The target is the plasmid stabilization system protein ParE from Anaeroplasma.

Target sequence: MHYKIEYSSIAENSLNEIYDYISNVLLGPRAAQIITLGIMSTINSLSELPKRNKLCDEIFLKNKNIRSTHFKNFKILYYIDDNSSTITIVNIFYSKRNINIVII

Starting nanobody, numbered sequentially like the target: QVQLQESGGGLVQAGDSLRLSCAASGRTSSINLMGWFRQAPGKEREFVAASGSLTLMRDSVKGRFTISRNNAKNTVYLQMNSLKPEDTAVYYCVAVVVRRGDSSYDNDIILYWGQGTQVTVSS

Folding the sequences together gives this model.
Amino acid sequence: MHYKIEYSSIAENSLNEIYDYISNVLLGPRAAQIITLGIMSTINSLSELPKRNKLCDEIFLKNKNIRSTHFKNFKILYYIDDNSSTITIVNIFYSKRNINIVII
Amino acid sequence: QVQLQESGGGLVQAGDSLRLSCAASGRTSSINLMGWFRQAPGKEREFVAASGSLTLMRDSVKGRFTISRNNAKNTVYLQMNSLKPEDTAVYYCVAVVVRRGDSSYDNDIILYWGQGTQVTVSS
Repeated sequence: MHYKIEYSSIAENSLNEIYDYISNVLLGPRAAQIITLGIMSTINSLSELPKRNKLCDEIFLKNKNIRSTHFKNFKILYYIDDNSSTITIVNIFYSKRNINIVII
Repeated sequence: QVQLQESGGGLVQAGDSLRLSCAASGRTSSINLMGWFRQAPGKEREFVAASGSLTLMRDSVKGRFTISRNNAKNTVYLQMNSLKPEDTAVYYCVAVVVRRGDSSYDNDIILYWGQGTQVTVSS
């Protein structure tokens, strides 16, 4: 079963901010394109993962049925509405391994 | 291993429509996402639209362009309506293959690009 994927306004803004930061500050437009396509492709694969959904380890996200996946150091938070067969992307953000700061 | 062939570009007048096509061949079962980028003279290549199990559109073309995909033919289309001179560019098809690592932190992508098709919109 294929789920429809929708982006929250927060997630859309985050994706644009990630693109702009990588493009203008870090590695340039080519790296920004690659990272953005990687994030989008990872999100796209969620529609075909009904048996692979994982809840977040963080208790406050787990209690809200928030799931996570990653592309490189970018964490993608989402939830599933089975009644509408819809996945909502809640947020996307940079998340280093061994993270000292969590921004939600 | 994935080859892309674009078609449908050309010279048109402002307000006209064009439909671009991109057919994928080779190891097409590995394609996760297909989409379109464009590059105007003197500018960076920029994202236009992507289609797979979801659709994402650049804001400047939203409402004028439509992306669609025929999965049986491994073909993506870009319907471009109400064309403007600022839409003049070489349009590139892209296919995205995910290379999965041992964990989600190790995933990467492989991009396959077409050779591009010129769209020129005169005022």

All structures and outcomes here are computed predictions, and none has been checked at the bench.

## Step 1: Asn107→Tyr

Asn107→Tyr renders the binder far weaker in the prediction. In CDR3, Asn107 only grazes the target's His70, Phe71 and Lys72. With tyrosine there is no reliable bound structure, perhaps because the ring lacks room.

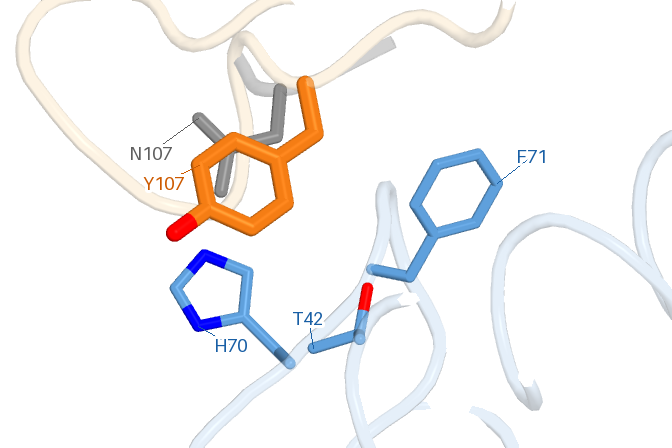
Asn107→Tyr near target Thr42, His70 and Phe71, with the old side chain gray, the new one orange and target residues blue. These views use one predicted model apiece and draw its polar contacts as dashes; some don't hold up in repeat predictions, and the text doesn't count them.

## Step 2: Tyr105→His

Should the binder carry Tyr105→His, its predicted affinity holds about steady. CDR3's Tyr105 hydrogen-bonds to the target's His70 and rests against both it and Arg97. Histidine keeps no lasting contact, so these interactions seem dispensable. The starting design remains the current lead.

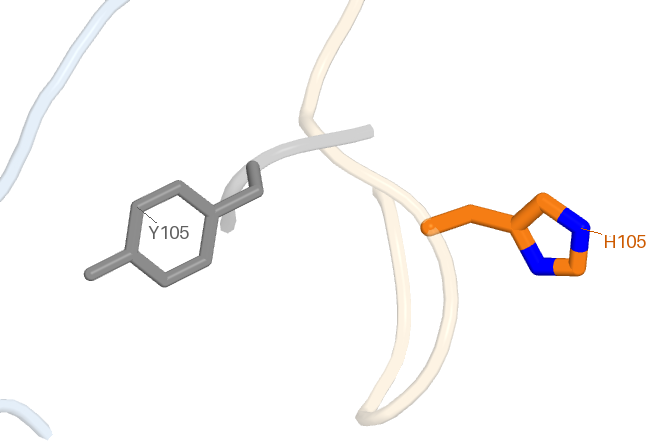
Tyr105→His, with the old binder overlaid on the new pose and no target residue close enough to draw.

## Step 3: Leu33→Tyr

Modelled binding after Leu33→Tyr is sharply reduced. Leu33 in CDR1 makes a hydrophobic contact with the target's Met40. The tyrosine variant cannot be placed with confidence, suggesting this spot suits a smaller, nonpolar side chain.

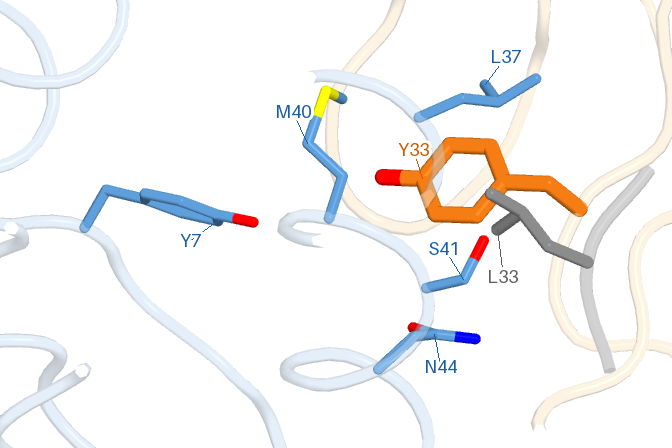
Leu33→Tyr beside target Leu37, Met40 and Ser41.

## Step 4: Ala50→Thr

As a result of Ala50→Thr, expected affinity holds. CDR2's Ala50 brushes the target's Met40, and threonine also reaches Leu37, but just as lightly. The replacement is not kept.

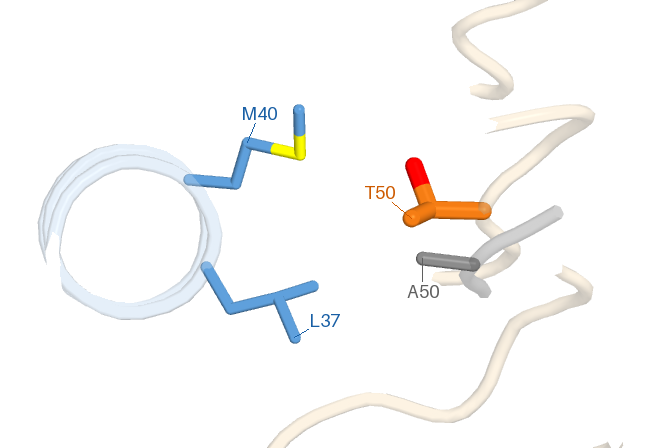
Ala50→Thr beside target Leu37 and Met40.

## Step 5: Asn32→Arg/Tyr105→Arg/Leu111→Ala

For Asn32→Arg/Tyr105→Arg/Leu111→Ala, the computed call is much worse. In the current lead, CDR1's Asn32 lies against target Ser41 and has a backbone hydrogen bond with Asn44, Tyr105 engages target His70, and CDR3's Leu111 covers target Leu37. No credible complex emerges, and the blame cannot be divided.

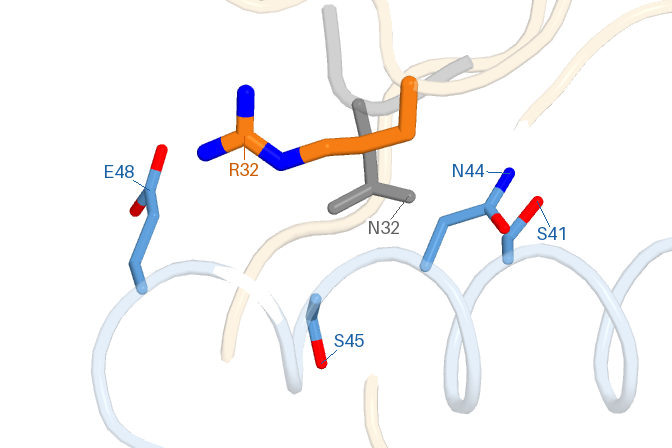
Asn32→Arg near target Ser41, Asn44, Ser45 and Glu48.

## Step 6: Val98→Pro/Ile109→Asp/Leu111→Ile

Val98→Pro/Ile109→Asp/Leu111→Ile, all in CDR3, renders the binder less potent in the model. Ile109 sits on a nonpolar patch of target Ile34, Leu37, Gly38 and Phe71, whereas aspartate hydrogen-bonds to Ser41 and the binder shifts. Pro98 skims target Ser41 as valine does, and Ile111 contacts target Ile34 as well as Leu37. The lost packing at 109 is a plausible cause, though it is not isolated.

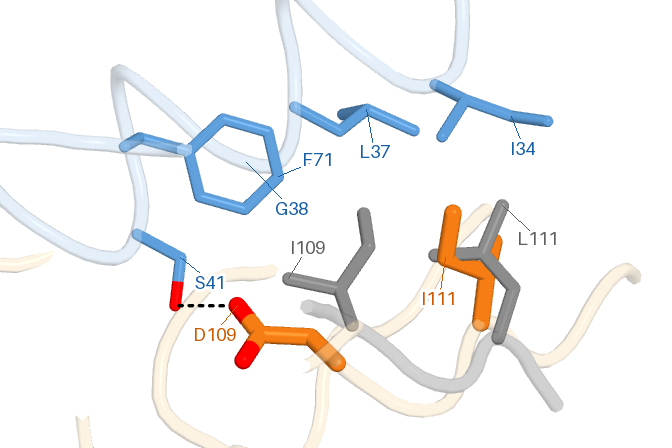
Ile109→Asp/Leu111→Ile near target Ile34, Leu37, Gly38, Ser41 and Phe71.

## Step 7: Leu111→Tyr

Should the binder carry Leu111→Tyr, its predicted affinity falls steeply. Leucine rests on the target's Leu37, while tyrosine yields no dependable pose. A large ring probably fits poorly against this helix face.

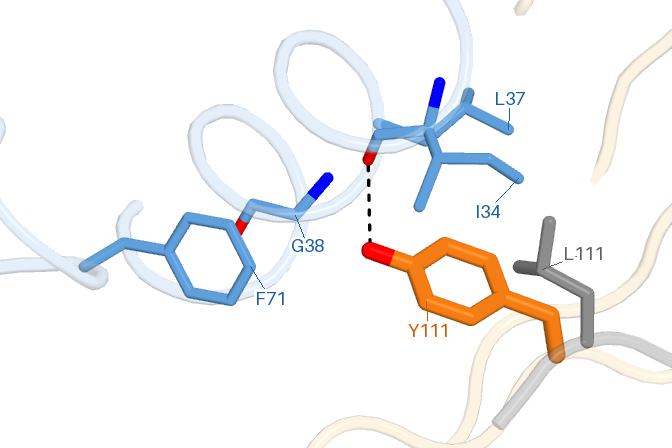
Leu111→Tyr near target Ile34, Leu37, Gly38 and Phe71.

## Step 8: Ser53→Gly

Predicted binding after Ser53→Gly is improved. This CDR2 position loses its hydrogen bond to target Ser47 but keeps the backbone bond with Asn44. Elsewhere, the binder's Val94 meets target Leu37 and its Trp113 meets target Gln33, so the gain may come from better overall seating. This becomes the current lead.

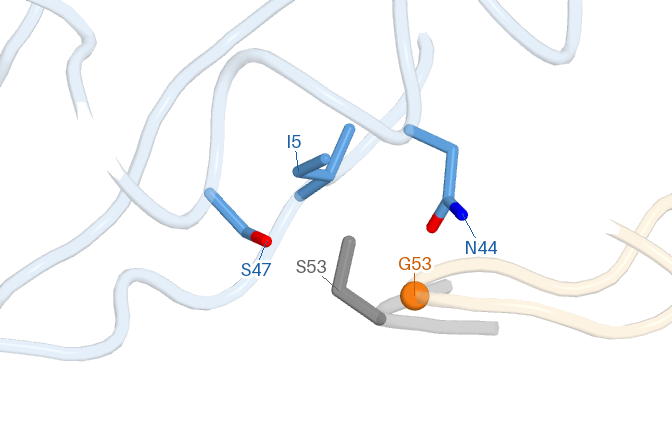
Ser53→Gly near target Ile5, Asn44 and Ser47.

## Step 9: Arg100→Asp

As a result of Arg100→Asp, computed affinity is essentially unchanged. Neither side chain at this CDR3 position stays in touch with the target, which likely explains why the charge reversal goes unnoticed. Arg100 stays.

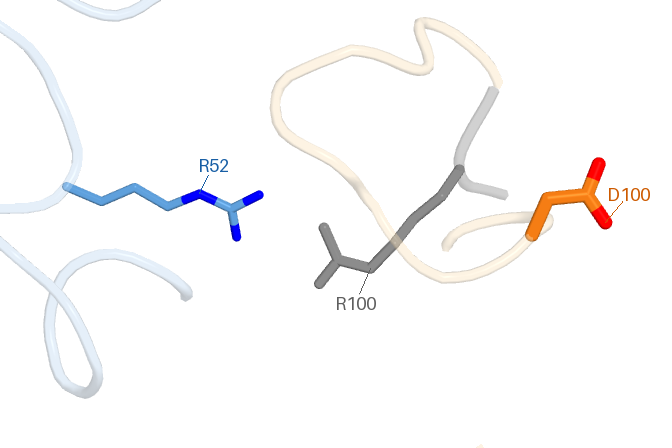
Arg100→Asp near target Arg52.

## Step 10: Leu56→Met/Ser103→Asp/Ser104→Asp

For Leu56→Met/Ser103→Asp/Ser104→Asp, the modelled call is no real difference. Met56 in CDR2 covers target Glu12, Leu15 and Met40, just as leucine does. In CDR3, Asp103 gains only a glancing contact with target Arg97, and Asp104 trades serine's hydrogen bond to target His70 for simple packing. None is carried forward.

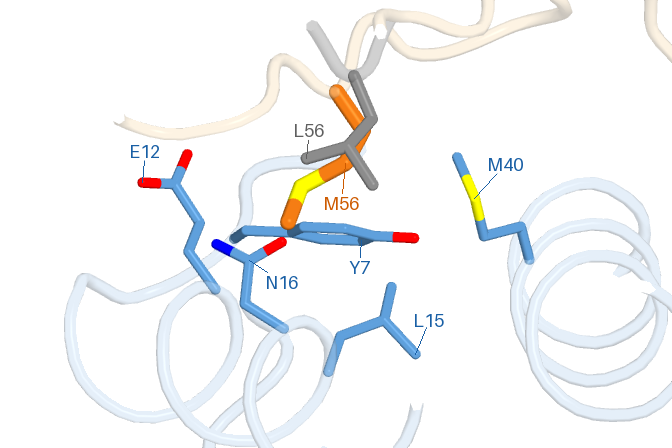
Leu56→Met among target Tyr7, Glu12, Leu15 and Met40.

## Step 11: Leu54→Phe

Leu54→Phe renders the binder neither more nor less potent in the prediction. CDR2's Leu54 lies against target Ile5, Tyr7 and Ile43. Phenylalanine keeps Ile5 and Tyr7 and exchanges Ile43 for Met40 and Asn44. The extra bulk apparently buys nothing, and the current lead stands.

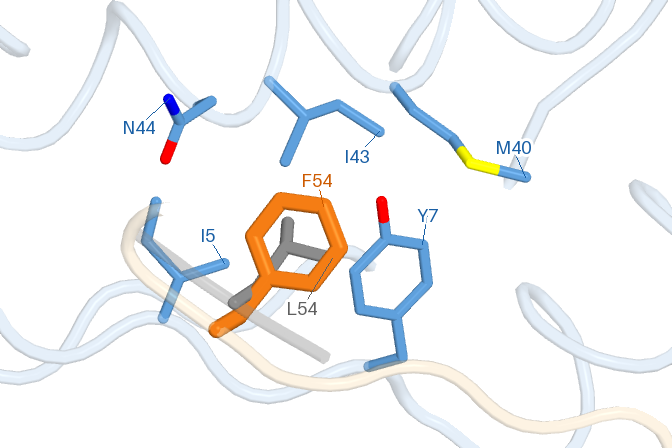
Leu54→Phe among target Ile5, Tyr7, Met40, Ile43 and Asn44.

## Step 12: Gly53→Leu/Tyr105→Glu/Asn107→Met

Should the binder carry Gly53→Leu/Tyr105→Glu/Asn107→Met, its expected affinity drops heavily. Beforehand, Gly53 and Tyr105 have backbone hydrogen bonds with target Asn44 and His70 respectively, and Asn107 grazes target Phe71 and Lys72. Afterwards no convincing complex forms. Enlarging position 107 is a suspect, given step 1, but any of the three could contribute.

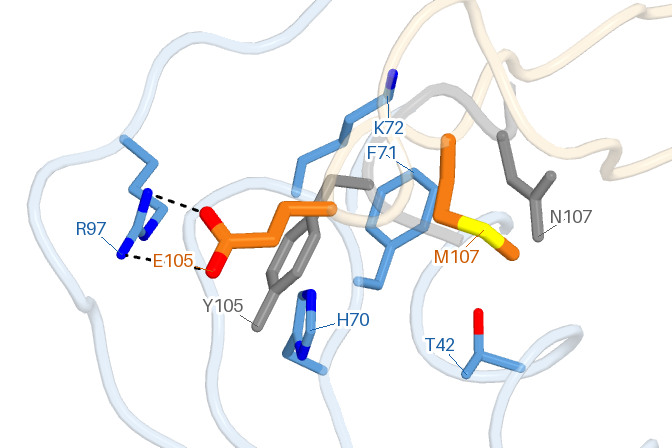
Tyr105→Glu/Asn107→Met near target His70, Phe71, Lys72 and Arg97.

## Step 13: Leu54→Gly

Computed binding after Leu54→Gly is improved. Leucine's packing on target Ile5, Tyr7 and Ile43 shrinks to a faint contact with Ile5, but the binder's Gly53 gains a backbone-to-backbone hydrogen bond with that strand residue. Removing the side chain seems to let CDR2 approach the strand, which is apparently worth more than the packing. This is the new current lead.

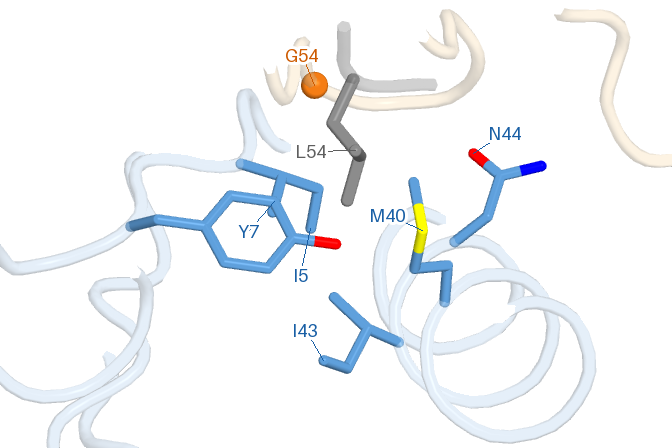
Leu54→Gly near target Ile5, Tyr7 and Ile43.

## Step 14: Gly53→Tyr/Thr55→Ile/Leu56→Met

As a result of Gly53→Tyr/Thr55→Ile/Leu56→Met, predicted affinity increases. Tyr53 keeps the backbone bonds with target Ile5 and Asn44 while adding packing against His2, Ile5 and Ser47. Ile55, like threonine, hardly reaches target Tyr7, and Met56 extends its position's contacts from target Glu12 and Met40 to Tyr7 and Leu15.

The binder's Phe37 also meets target Tyr19, and its Arg58 forms a salt bridge with target Asp20. Broader CDR2 packing may explain the gain, but no single replacement can claim it. All three enter the current lead.

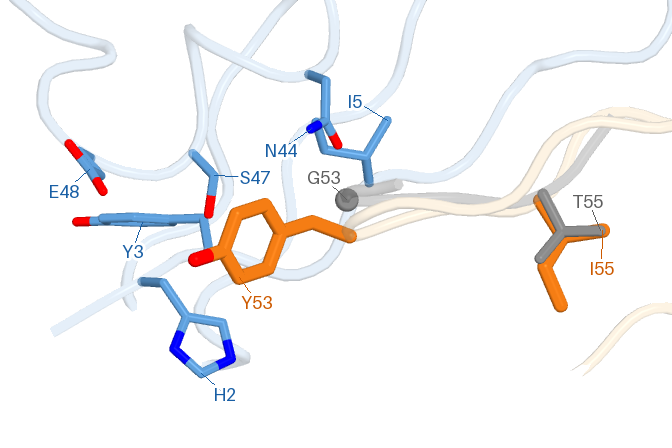
Gly53→Tyr/Thr55→Ile near target His2, Ile5, Asn44 and Ser47.

## Step 15: Gly54→Leu/Ser104→Asn/Asp106→Leu

For Gly54→Leu/Ser104→Asn/Asp106→Leu, the predicted call is worse. Leu54 packs widely, including on target Ile5, Tyr7 and Ile43. Asn104 leaves target His70 to hydrogen-bond with Arg52, and position 106, previously unengaged, reaches target Ser41 and Thr42. However, the binder's Tyr53 loses its backbone bond and packing with target Ile5. That echoes step 13, though the CDR3 replacements may share the blame.

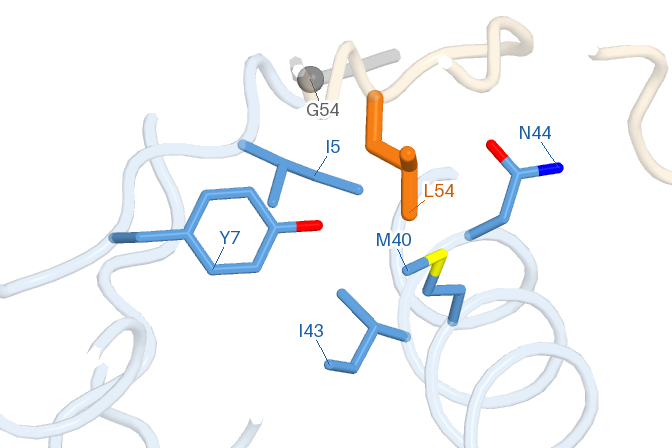
Gly54→Leu among target Ile5, Tyr7, Met40, Ile43 and Asn44.

## Step 16: Asp59→Glu

Asp59→Glu renders the binder about equally potent in the model. Either acid at this CDR2 position sits near the target's Glu12, so the like-charge pairing persists. The salt bridge from binder Arg58 to target Asp20 disappears without evident cost. Asp59 stays.

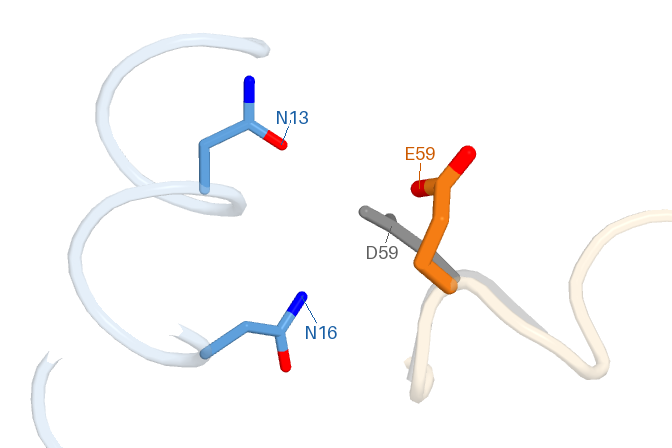
Asp59→Glu near target Asn13 and Asn16.

## Step 17: Val96→Asp

Should the binder carry Val96→Asp, its predicted affinity falls. CDR3's Val96 rests on target Leu37, while aspartate hydrogen-bonds to Ser41. The binder's Asn32 also turns to Ser41, losing its backbone bond with target Asn44 and its bond to Ser45. The new polar contacts probably cannot repay putting a charge beside a hydrophobic patch.

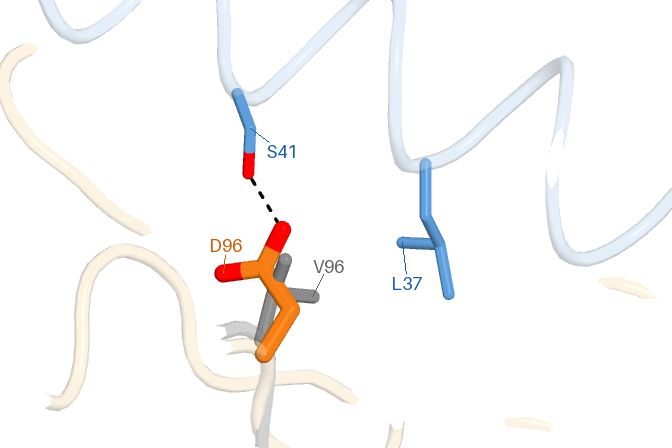
Val96→Asp beside target Leu37 and Ser41.

## The resulting design

The best design is the one from step 14, carrying Ser53→Tyr/Leu54→Gly/Thr55→Ile/Leu56→Met. It has a confidently modelled interface and is predicted to bind far better than the start.

Final sequence: QVQLQESGGGLVQAGDSLRLSCAASGRTSSINLMGWFRQAPGKEREFVAASGYGIMMRDSVKGRFTISRNNAKNTVYLQMNSLKPEDTAVYYCVAVVVRRGDSSYDNDIILYWGQGTQVTVSS

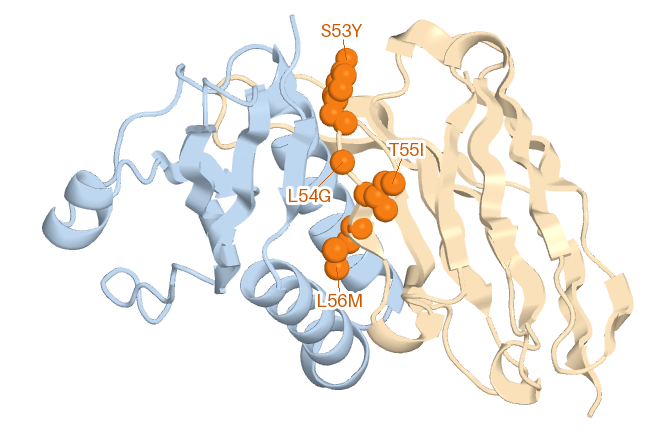
The final complex, with the target pale blue, the binder pale orange and side chains that differ from the start as orange spheres.

## What this target wants

The predictions favor nonpolar cover for the target's helix face at Ile34, Leu37 and Met40. The binder supplies aliphatic Leu33, Val94, Val96, Ile109 and Leu111, with framework Phe37 and Phe47 alongside. Avoid tyrosine at 33 or 111 and aspartate at 96, and probably at 109 too.

In CDR2, they favor glycine at 54, which seems to let the backbone of 53 pair with target Ile5. Tyr53 and Met56 add packing, although their benefit appears only jointly with Ile55.

At the polar edges, the favored design keeps Asn32 against target Asn44 and Ser45, and Asp108 paired with target Lys72. Binder positions 50, 59, 100 and 105 tolerate the single replacements tried, but 107 looks best kept small despite its light contacts.